Biochemist: What stands out in this site is a loop arginine on the target that faces two acids of the binder at once. The target is HxlR, a helix-turn-helix transcriptional activator from Bacillota, and the binder is a nanobody. Both chains are numbered straight through from the first residue shown.

Target sequence: MMAKLHYQEGDCPVLAVQNLIAGKWKLPILSQLSKGTKRFNELQKLLPDISQGILTHQLRELEQDGLVHREVYKEVPPKVEYSLTGIGQSFIPVLQVVCDWGKDYLKNQLKS

Starting nanobody: EVQLVESGGGLVQAGGSLRLSCVASGITELSAEMAWYRQPPGNERDWVATILDDELFYADSVKGRFTVSRDNAKNTLYLQMNSLEPEDTATYYCWDDYHEIWGQGTLVTVSS

In silico complex, binder last:
């Protein structure tokens, strides 16, 4: 269990969510995992320009925050996979709203 | 381009030790998942060991005798082989899972 919750009575929920998904890569990672379980290198290939170290760190934080699950399958050779937890899945509708808003925003920026 | 070059193979007596190196070039850091395989004379390539980030996995036949490590500053993957047996005689290959490439191999011969 992580040391303590990011959110307490009186805390701003928007700030808590901002802290949960902060950074360049967490939303894209969650988006890819919404499409199915992935291995580390599959995720890295789907996220152009992410370094191995950054992806490791981002996945570790997402796992610590309870959004991503890491599973080690003891086969030969072994397989390690990442997937969304139930809480992680519950965030996907929020991500879709963000994506839809972003599409409209980008369309307006391309107008001359 | 990305290339892997193994070295450190040779002739050693049973009970002896060798340390193999796999130097990666054309990249800024080793891939998160890398592995050692070996191909005994006249046989298929067999999995030996995998490193995924900080986790280490070993085939049962080498567990306790072989150790994988990496030095990211030198872009080098190592295989420390102790208590060698004639059955360990093989060409040893380094595998980079992200780039899906093999090295050219280094021959290890363990004599009785």
């Amino acid at each position: 269990m992580m040391a303590k919750l990011h959110y307490q009575e009186g805390d701003c929920p928007v700030l808590a969510v901002q802290n949960l998904i902060a950074g360049k890569w967490k939303l894209p990672i969650l988006s890819q995992l919404s499409k199915g379980t992935k291995r580390f290198n599959e995720l890295q290939k789907l996220l152009p320009d992410i370094s191995q170290g950054i992806l490791t760190h981002q996945l570790r934080e997402l796992e610590q925050d309870g959004l991503v699950h890491r599973e080690v399958y003891k086969e030969v050779p072994p397989k390690v996979e990442y997937s969304l937890t139930g809480i992680g899945q519950s965030f996907i509708p929020v991500l879709q709203v963000v994506c839809d808003w972003g599409k409209d925003y980008l369309k307006n920026q391309l107008k001359s | 381009e990305v290339q892997l070059v193994e070295s450190g193979g040779g002739l050693v007596q049973a009970g002896g030790s060798l340390r193999l190196s796999c130097v990666a070039s054309g990249i800024t850091e080793l891939s998160a998942e890398m592995a050692w395989y070996r191909q005994p004379p006249g046989n298929e390539r067999d999995w030996v060991a995998t490193i995924l980030d900080d986790e280490l996995f070993y085939a049962d036949s080498v567990k306790g005798r072989f150790t994988v490590s990496r030095d990211n500053a030198k872009n080098t993957l190592y295989l420390q082989m102790n208590s060698l047996e004639p059955e360990d005689t093989a060409t040893y290959y380094c595998w980079d899972d992200y780039h899906e490439i093999w090295g050219q191999g280094t021959l290890v011969t363990v004599s009785s």

Structural biologist: That arginine is target R39, and binder E33 (CDR1) and D97 (CDR3) both form salt bridges with it. Elsewhere, binder E100 pairs with target K45 and binder E55 with target R70. Binder Y98 lies over target N41, Q44 and K45, while binder W47, L52 and F57 cover a greasy strand-and-loop patch, target V72 to V80. Everything we say about structure or binding comes from computation; none of it has been measured.

Biochemist: The starting design is the first reference. Take D to E at position 53, in CDR2. The charge stays and the side chain grows by one carbon. What happens?

Structural biologist: A predicted gain, so E53 joins the reference. D53 hydrogen-bonds to target Q52 and T56. E53 gives those up, forms a salt bridge with target R70, hydrogen-bonds to target Y82 and rests against target F40. The likely reason is reach: the longer acid can get to the arginine.

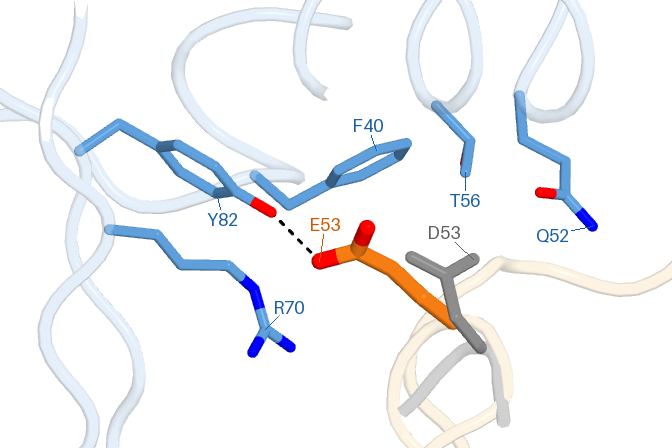
D to E at position 53, old side chain gray and new one orange, with target residues F40, Q52, T56, R70 and Y82 in blue. Dashes in these pictures mark polar contacts in a single prediction; the text counts only contacts that most of the models share.

Biochemist: Next is a double mutant: E to I at position 53 and D to T at position 97. Two acids go at once.

Structural biologist: It comes out level with the reference, which stays as it is. I53 keeps contact with target F40 and adds T56, but loses R70 and Y82. T97 has only a slight contact with target N41, and the salt bridge from D97 to target R39 is gone. The contacts don't explain why so much lost charge pairing costs nothing in the prediction. Perhaps greasy contact from isoleucine offsets some of it.

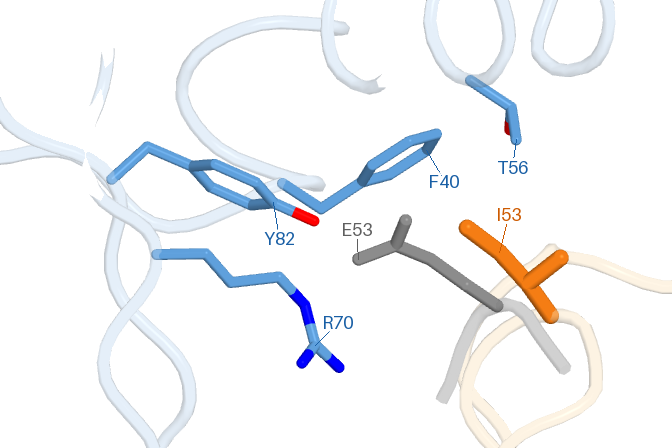
E to I at position 53, with target residues F40, T56, R70 and Y82.

Biochemist: Now S to T at position 31 in CDR1, together with Y to F at position 98 in CDR3. One adds a methyl group, the other removes a hydroxyl.

Structural biologist: A predicted gain, and both mutations enter the reference. S31 has no steady contact with the target; T31 just reaches target Q52. F98 keeps every contact of Y98: target N41, Q44 and K45, plus the backbone hydrogen bond to K45. The differences are small, and the pair can't tell us which mutation helps.

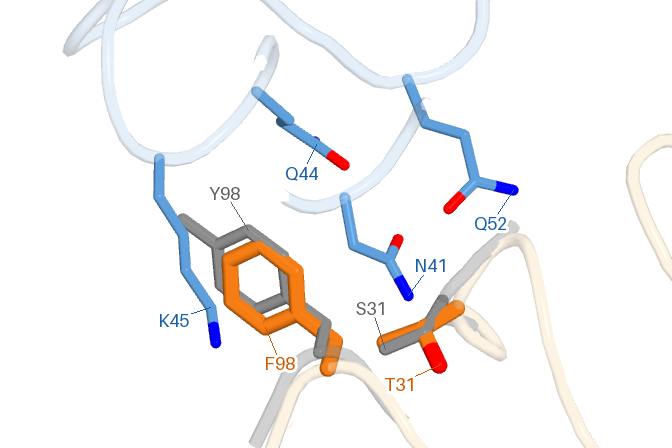
Y to F at position 98 and S to T at position 31, with target residues N41, Q44, K45 and Q52.

Biochemist: Position 98 again, alone this time: F to P.

Structural biologist: A predicted loss, so F98 stays. P98 touches only target N41; the contacts with Q44 and K45 disappear, including the backbone hydrogen bond. Nearby, binder D97 loses its hydrogen bond to N41, though binder L52 picks up target K79. Proline has no aromatic ring, which probably leaves this helical surface poorly covered.

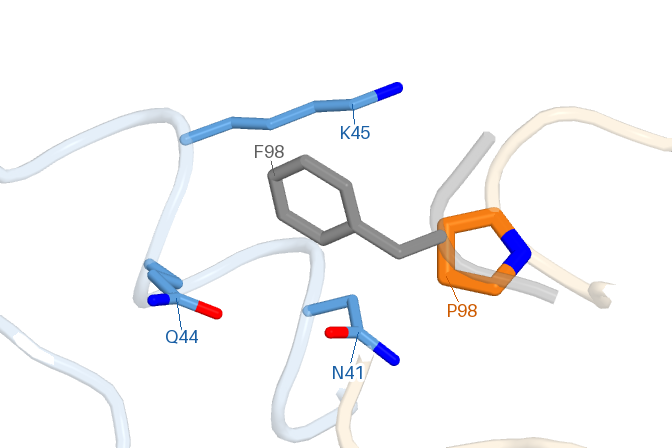
F to P at position 98, with target residues N41, Q44 and K45.

Biochemist: Back in CDR1, consider L to M at position 30 with E to L at position 33. The second swaps an acid for a greasy side chain.

Structural biologist: That mutant takes a large predicted loss. In the reference, the backbone of L30 hydrogen-bonds to target Q52, and E33 holds target R39 by a salt bridge. For the mutant, the model can't settle on a trustworthy placement, so there are no new contacts to interpret. A plausible reason is that leucine cannot pair with the arginine's charge, but the two mutations aren't separated.

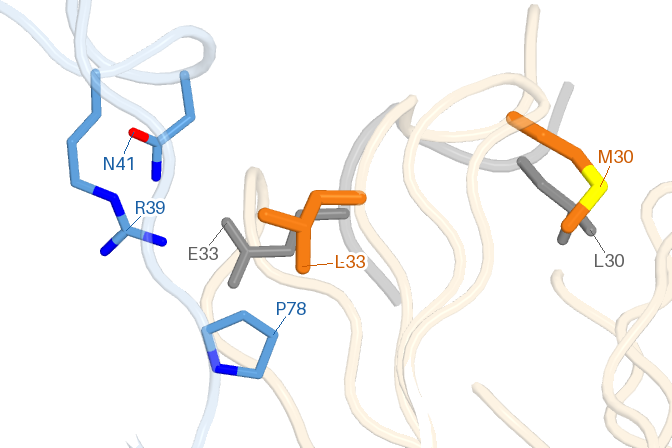
E to L at position 33 and L to M at position 30, with target residues R39, N41 and P78.

Biochemist: What about A to Y at position 32 with E to Q at position 33? Here the second keeps the size and drops the charge.

Structural biologist: Another large predicted loss, even though new hydrogen bonds appear. Y32 keeps A32's contacts with target F40 and Q52 and adds hydrogen bonds to target R70 and Y82. Q33 hydrogen-bonds to R39 and to the backbone of target P78, without the salt bridge. But binder E53 loses all its contacts: F40, R70 and Y82. The bulky tyrosine may be taking the place of E53.

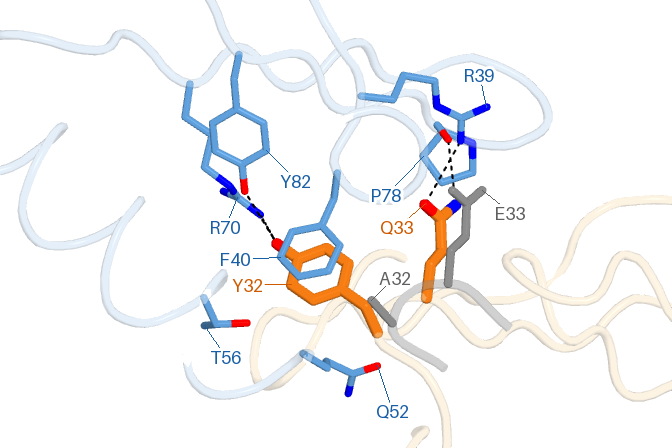
A to Y at position 32 and E to Q at position 33, with target residues R39, F40, Q52, T56, R70, P78 and Y82.

Biochemist: Position 31 by itself, then: T to Y.

Structural biologist: The prediction is a loss, and T31 remains. Y31 trades the light contact with target Q52 for one with target Q44. Next to it, the backbone of binder L30 loses its hydrogen bond to Q52. The large ring may be disturbing that stretch of CDR1.

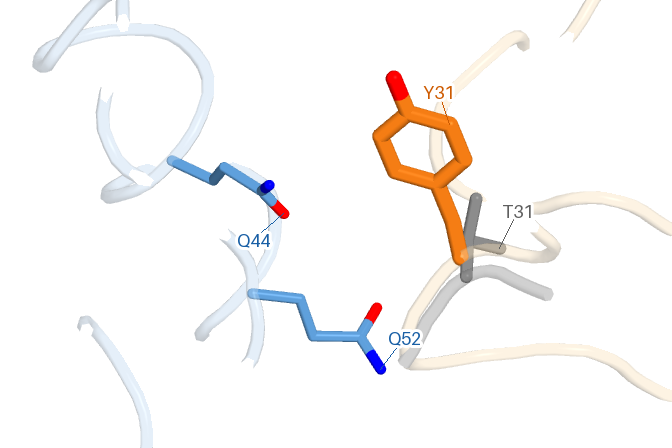
T to Y at position 31, with target residues Q44 and Q52.

Biochemist: In CDR2, F to S at position 57 replaces a large aromatic with a small polar side chain.

Structural biologist: It brings a large predicted loss. F57 lies against target V72 and P78; S57 keeps only P78. With this single mutation the effect belongs to position 57, and the probable cause is lost greasy surface against the valine.

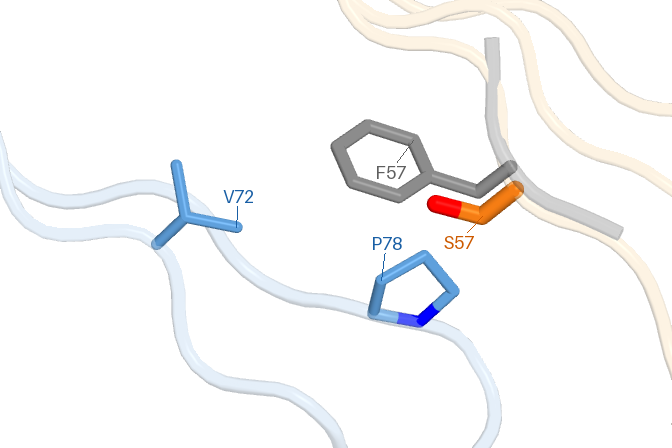
F to S at position 57, with target residues V72 and P78.

Biochemist: T to N at position 31 is gentler in size than tyrosine.

Structural biologist: Still a predicted loss, so threonine holds its place. N31 has the same slight contact with target Q52 as T31, and nothing else in the interface changes. The contacts give no explanation here.

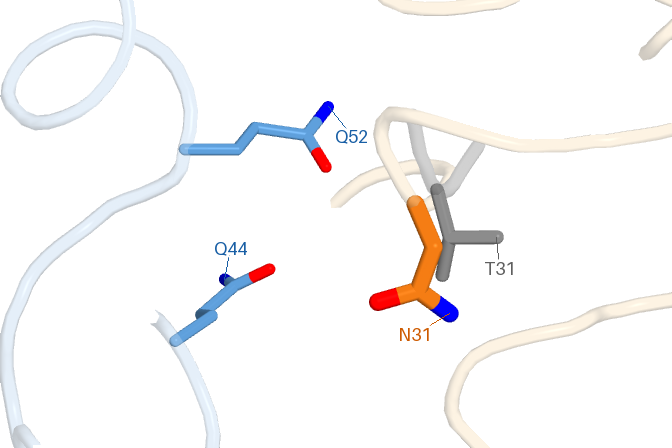
T to N at position 31, with target residues Q44 and Q52.

Biochemist: Now a pair: L to I at position 52 in CDR2, and F to Y at position 98, which restores the starting residue there.

Structural biologist: A predicted gain, and the reference now carries I52 and Y98. L52 touches target V80; I52 touches both K79 and V80. Y98 keeps the same contacts as F98. The wider contact of isoleucine may contribute, but the hydroxyl returns at the same time, so the credit can't be assigned.

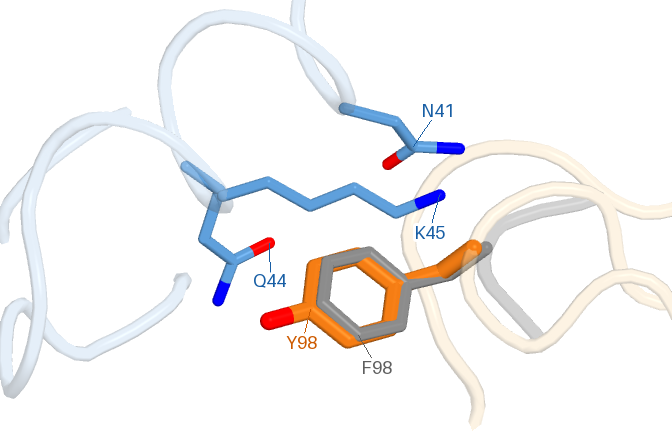
F to Y at position 98, with target residues N41, Q44 and K45.

Biochemist: Let's return to that arginine. E to N at position 33 and D to Q at position 97 neutralize both of its partners.

Structural biologist: This mutant shows a predicted loss. N33 makes only a slight contact with target N41, and Q97 keeps the hydrogen bond to N41. Both salt bridges to target R39 are gone. An arginine left without an acid partner is a reasonable explanation.

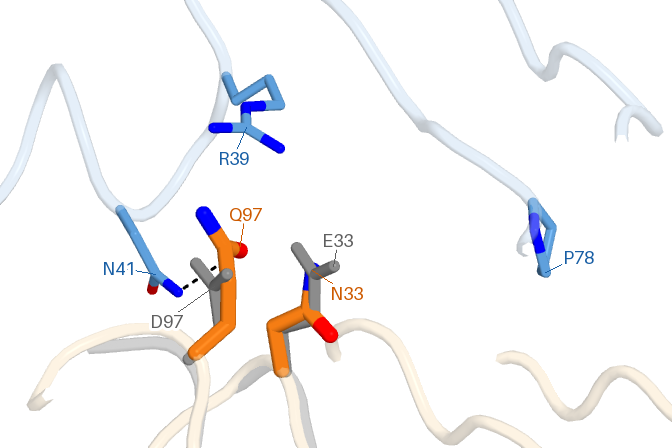
D to Q at position 97 and E to N at position 33, with target residues R39, N41 and P78.

Biochemist: A to V at position 32 with Y to E at position 98? The new acid would sit near target K45.

Structural biologist: A large predicted loss, despite that lysine. E98 touches only target N41 and makes no contact with K45. Binder E100 loses its salt bridge to K45, and D97 its hydrogen bond to N41. V32 still rests against target F40 and Q52, but without A32's backbone hydrogen bond to Q52. Binder E29 gains a contact with Q52. Glutamate lacks the flat ring of tyrosine, which may matter more than its charge, though V32 could share the blame.

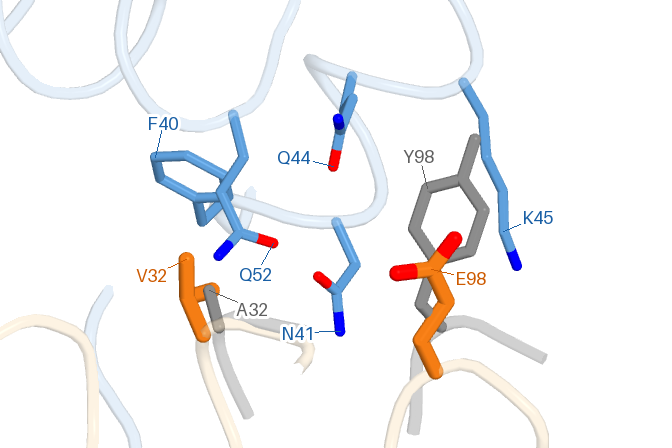
A to V at position 32 and Y to E at position 98, with target residues F40, N41, Q44, K45 and Q52.

Biochemist: Two neighbors in CDR1: L to Q at position 30 and A to T at position 32.

Structural biologist: Again the predicted loss is large. L30 and A32 each make a backbone hydrogen bond to target Q52, and both bonds vanish. Q30 has only a faint contact with Q52, while T32 keeps F40 and Q52. Binder E53 lets go of F40, and E29 gains target S51. Added polarity and bulk may disturb this stretch, but the pair doesn't show which matters.

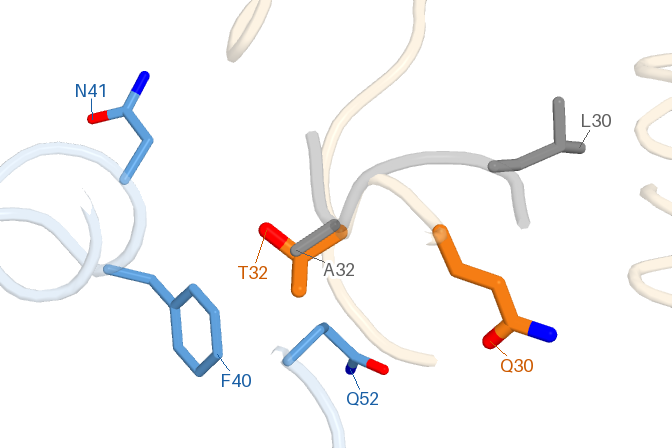
A to T at position 32 and L to Q at position 30, with target residues F40, N41 and Q52.

Biochemist: Y to V at position 98 stays greasy but loses the ring.

Structural biologist: It gives a large predicted loss, and this time the mutation stands alone. V98 touches target N41 but not Q44 or K45. Binder E100 loses its salt bridge to K45, and I52 its contact with K79. Valine is probably too small to cover what tyrosine covers.

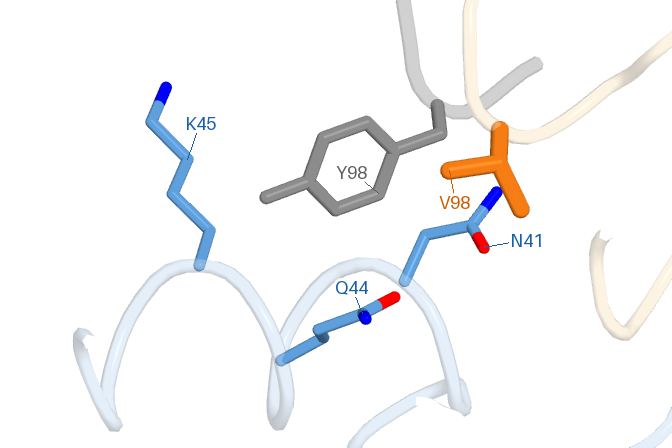
Y to V at position 98, with target residues N41, Q44 and K45.

Biochemist: Consider E to R at position 29 in CDR1 with D to N at position 97. One reverses a charge, the other removes one.

Structural biologist: A predicted loss. R29 makes slight contacts with target Q52 and G53, where E29 has only a slight one with Q52. N97 merely grazes target R39 and N41, so the salt bridge and hydrogen bond of D97 are both lost. The missing charge opposite R39 is a likely factor, but R29 may contribute.

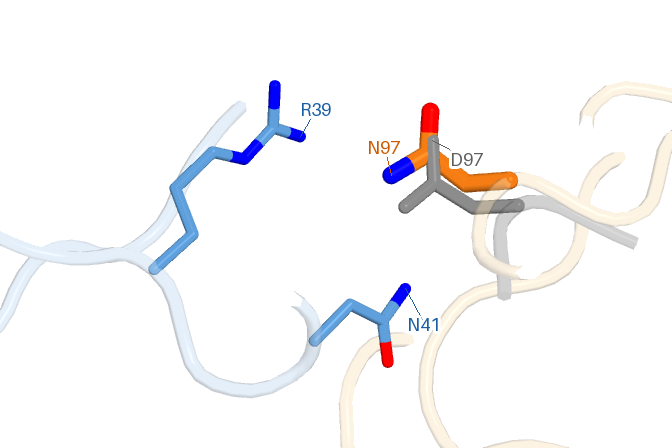
D to N at position 97, with target residues R39 and N41.

Biochemist: Y to H at position 98 keeps an aromatic ring, in a smaller and more polar form.

Structural biologist: That is a predicted loss too. H98 retains all the listed contacts: target N41, Q44 and K45, with the backbone hydrogen bond to K45. The contact list therefore can't account for the drop; the smaller, more polar ring is only a guess.

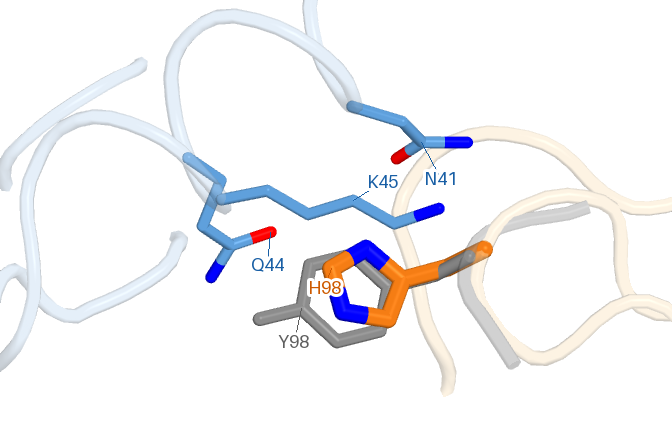
Y to H at position 98, with target residues N41, Q44 and K45.

Biochemist: And a larger ring? Y to W at position 98, paired with T to I at position 31.

Structural biologist: The predicted loss is large. W98 touches target N41, E42 and K45, but gives up Q44 and the backbone hydrogen bond to K45. Binder A32 loses its backbone hydrogen bond to Q52, D97 its bond to N41, and E100 its salt bridge to K45. I31 has light contacts with N41 and Q52, and E29 gains a hydrogen bond to Q52. Tryptophan's bulk may force the rearrangement, though I31 changes too.

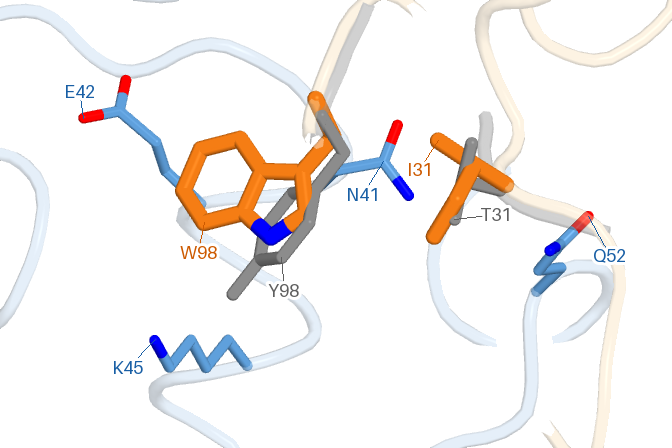
Y to W at position 98 and T to I at position 31, the old binder laid onto the new pose, with target residues N41, E42, K45 and Q52.

Biochemist: Y to R at position 98 with E to I at position 100 puts a positive charge in and takes a negative one out, both in CDR3.

Structural biologist: Here as well, a large predicted loss. R98 touches target N41 and hydrogen-bonds to Q44, but its contacts with K45 are gone. I100 has no steady contact, so K45 also loses its salt bridge. E29 gains a contact with Q52. Adding positive charge and removing negative charge near a lysine is unfavorable, which probably explains much of this, but the two mutations aren't separated.

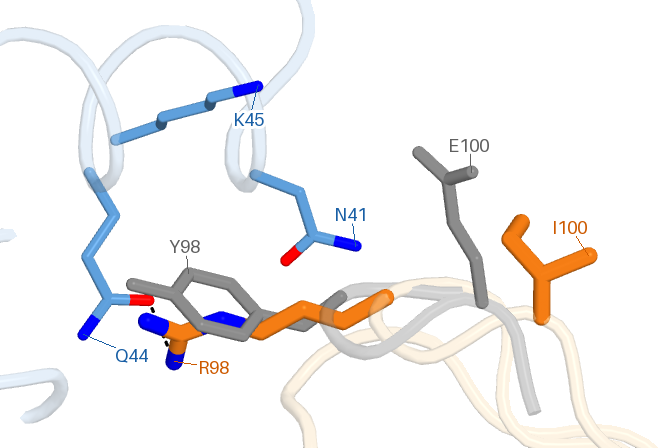
Y to R at position 98 and E to I at position 100, with target residues N41, Q44 and K45.

Biochemist: So where does the reference end up?

Structural biologist: It differs from the starting nanobody by S to T at position 31, L to I at position 52 and D to E at position 53. Y98 is back to its original identity. Overall this is a large predicted gain over the start, with moderate confidence in the modelled interface.

Final nanobody: EVQLVESGGGLVQAGGSLRLSCVASGITELTAEMAWYRQPPGNERDWVATIIEDELFYADSVKGRFTVSRDNAKNTLYLQMNSLEPEDTATYYCWDDYHEIWGQGTLVTVSS

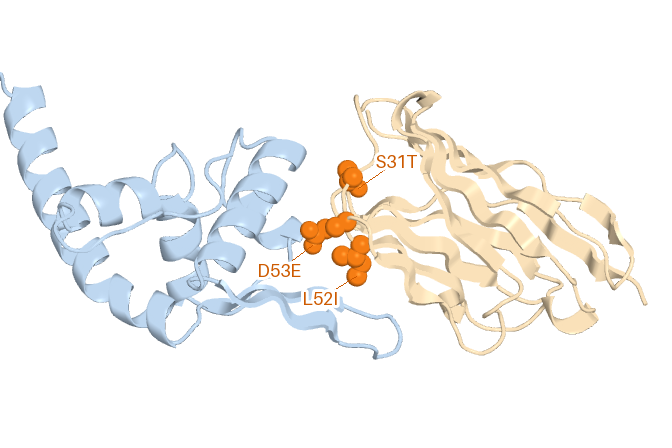
The whole final complex, target pale blue and binder pale orange, with the side chains that differ from the start as orange spheres.

Biochemist: What does this target want from a binder?

Structural biologist: The predictions favor acids facing its basic residues. E33 and D97 meet target R39, and E100 meets K45. Every mutant that changes E33 loses, but always alongside a second mutation. D97 is less certain: two pairs that remove its charge lose, while the pair with T97 and I53 breaks even. At position 53, E beats D on its own, yet that same pair means an acid there may not be essential. E55 also pairs with target R70, but is never varied.

Biochemist: And the uncharged positions?

Structural biologist: Position 98 favors a tyrosine-sized aromatic. P, V and H all lose as single mutations, and E, W and R lose in pairs. F appears in a pair that gains, so F against Y remains open. Position 57 wants a large greasy side chain, since serine alone costs a great deal. Position 52 also suits a greasy one, with I favored only as part of a pair. W47 covers target V76, P77 and P78, and is untested.

Biochemist: What should be avoided?

Structural biologist: Bulk at position 32, where alanine sits close to target F40 and Q52: Y, V and T all come with large losses, though never alone. Leave L30 in place too, with the same caution. At position 31, T is favored over Y and N, and its advantage over S is seen only in a pair. Above all, avoid stripping the acids that face R39 and K45, or adding positive charge beside them. And don't judge by contact counts alone: N31 and H98 keep their contacts and are still predicted to lose.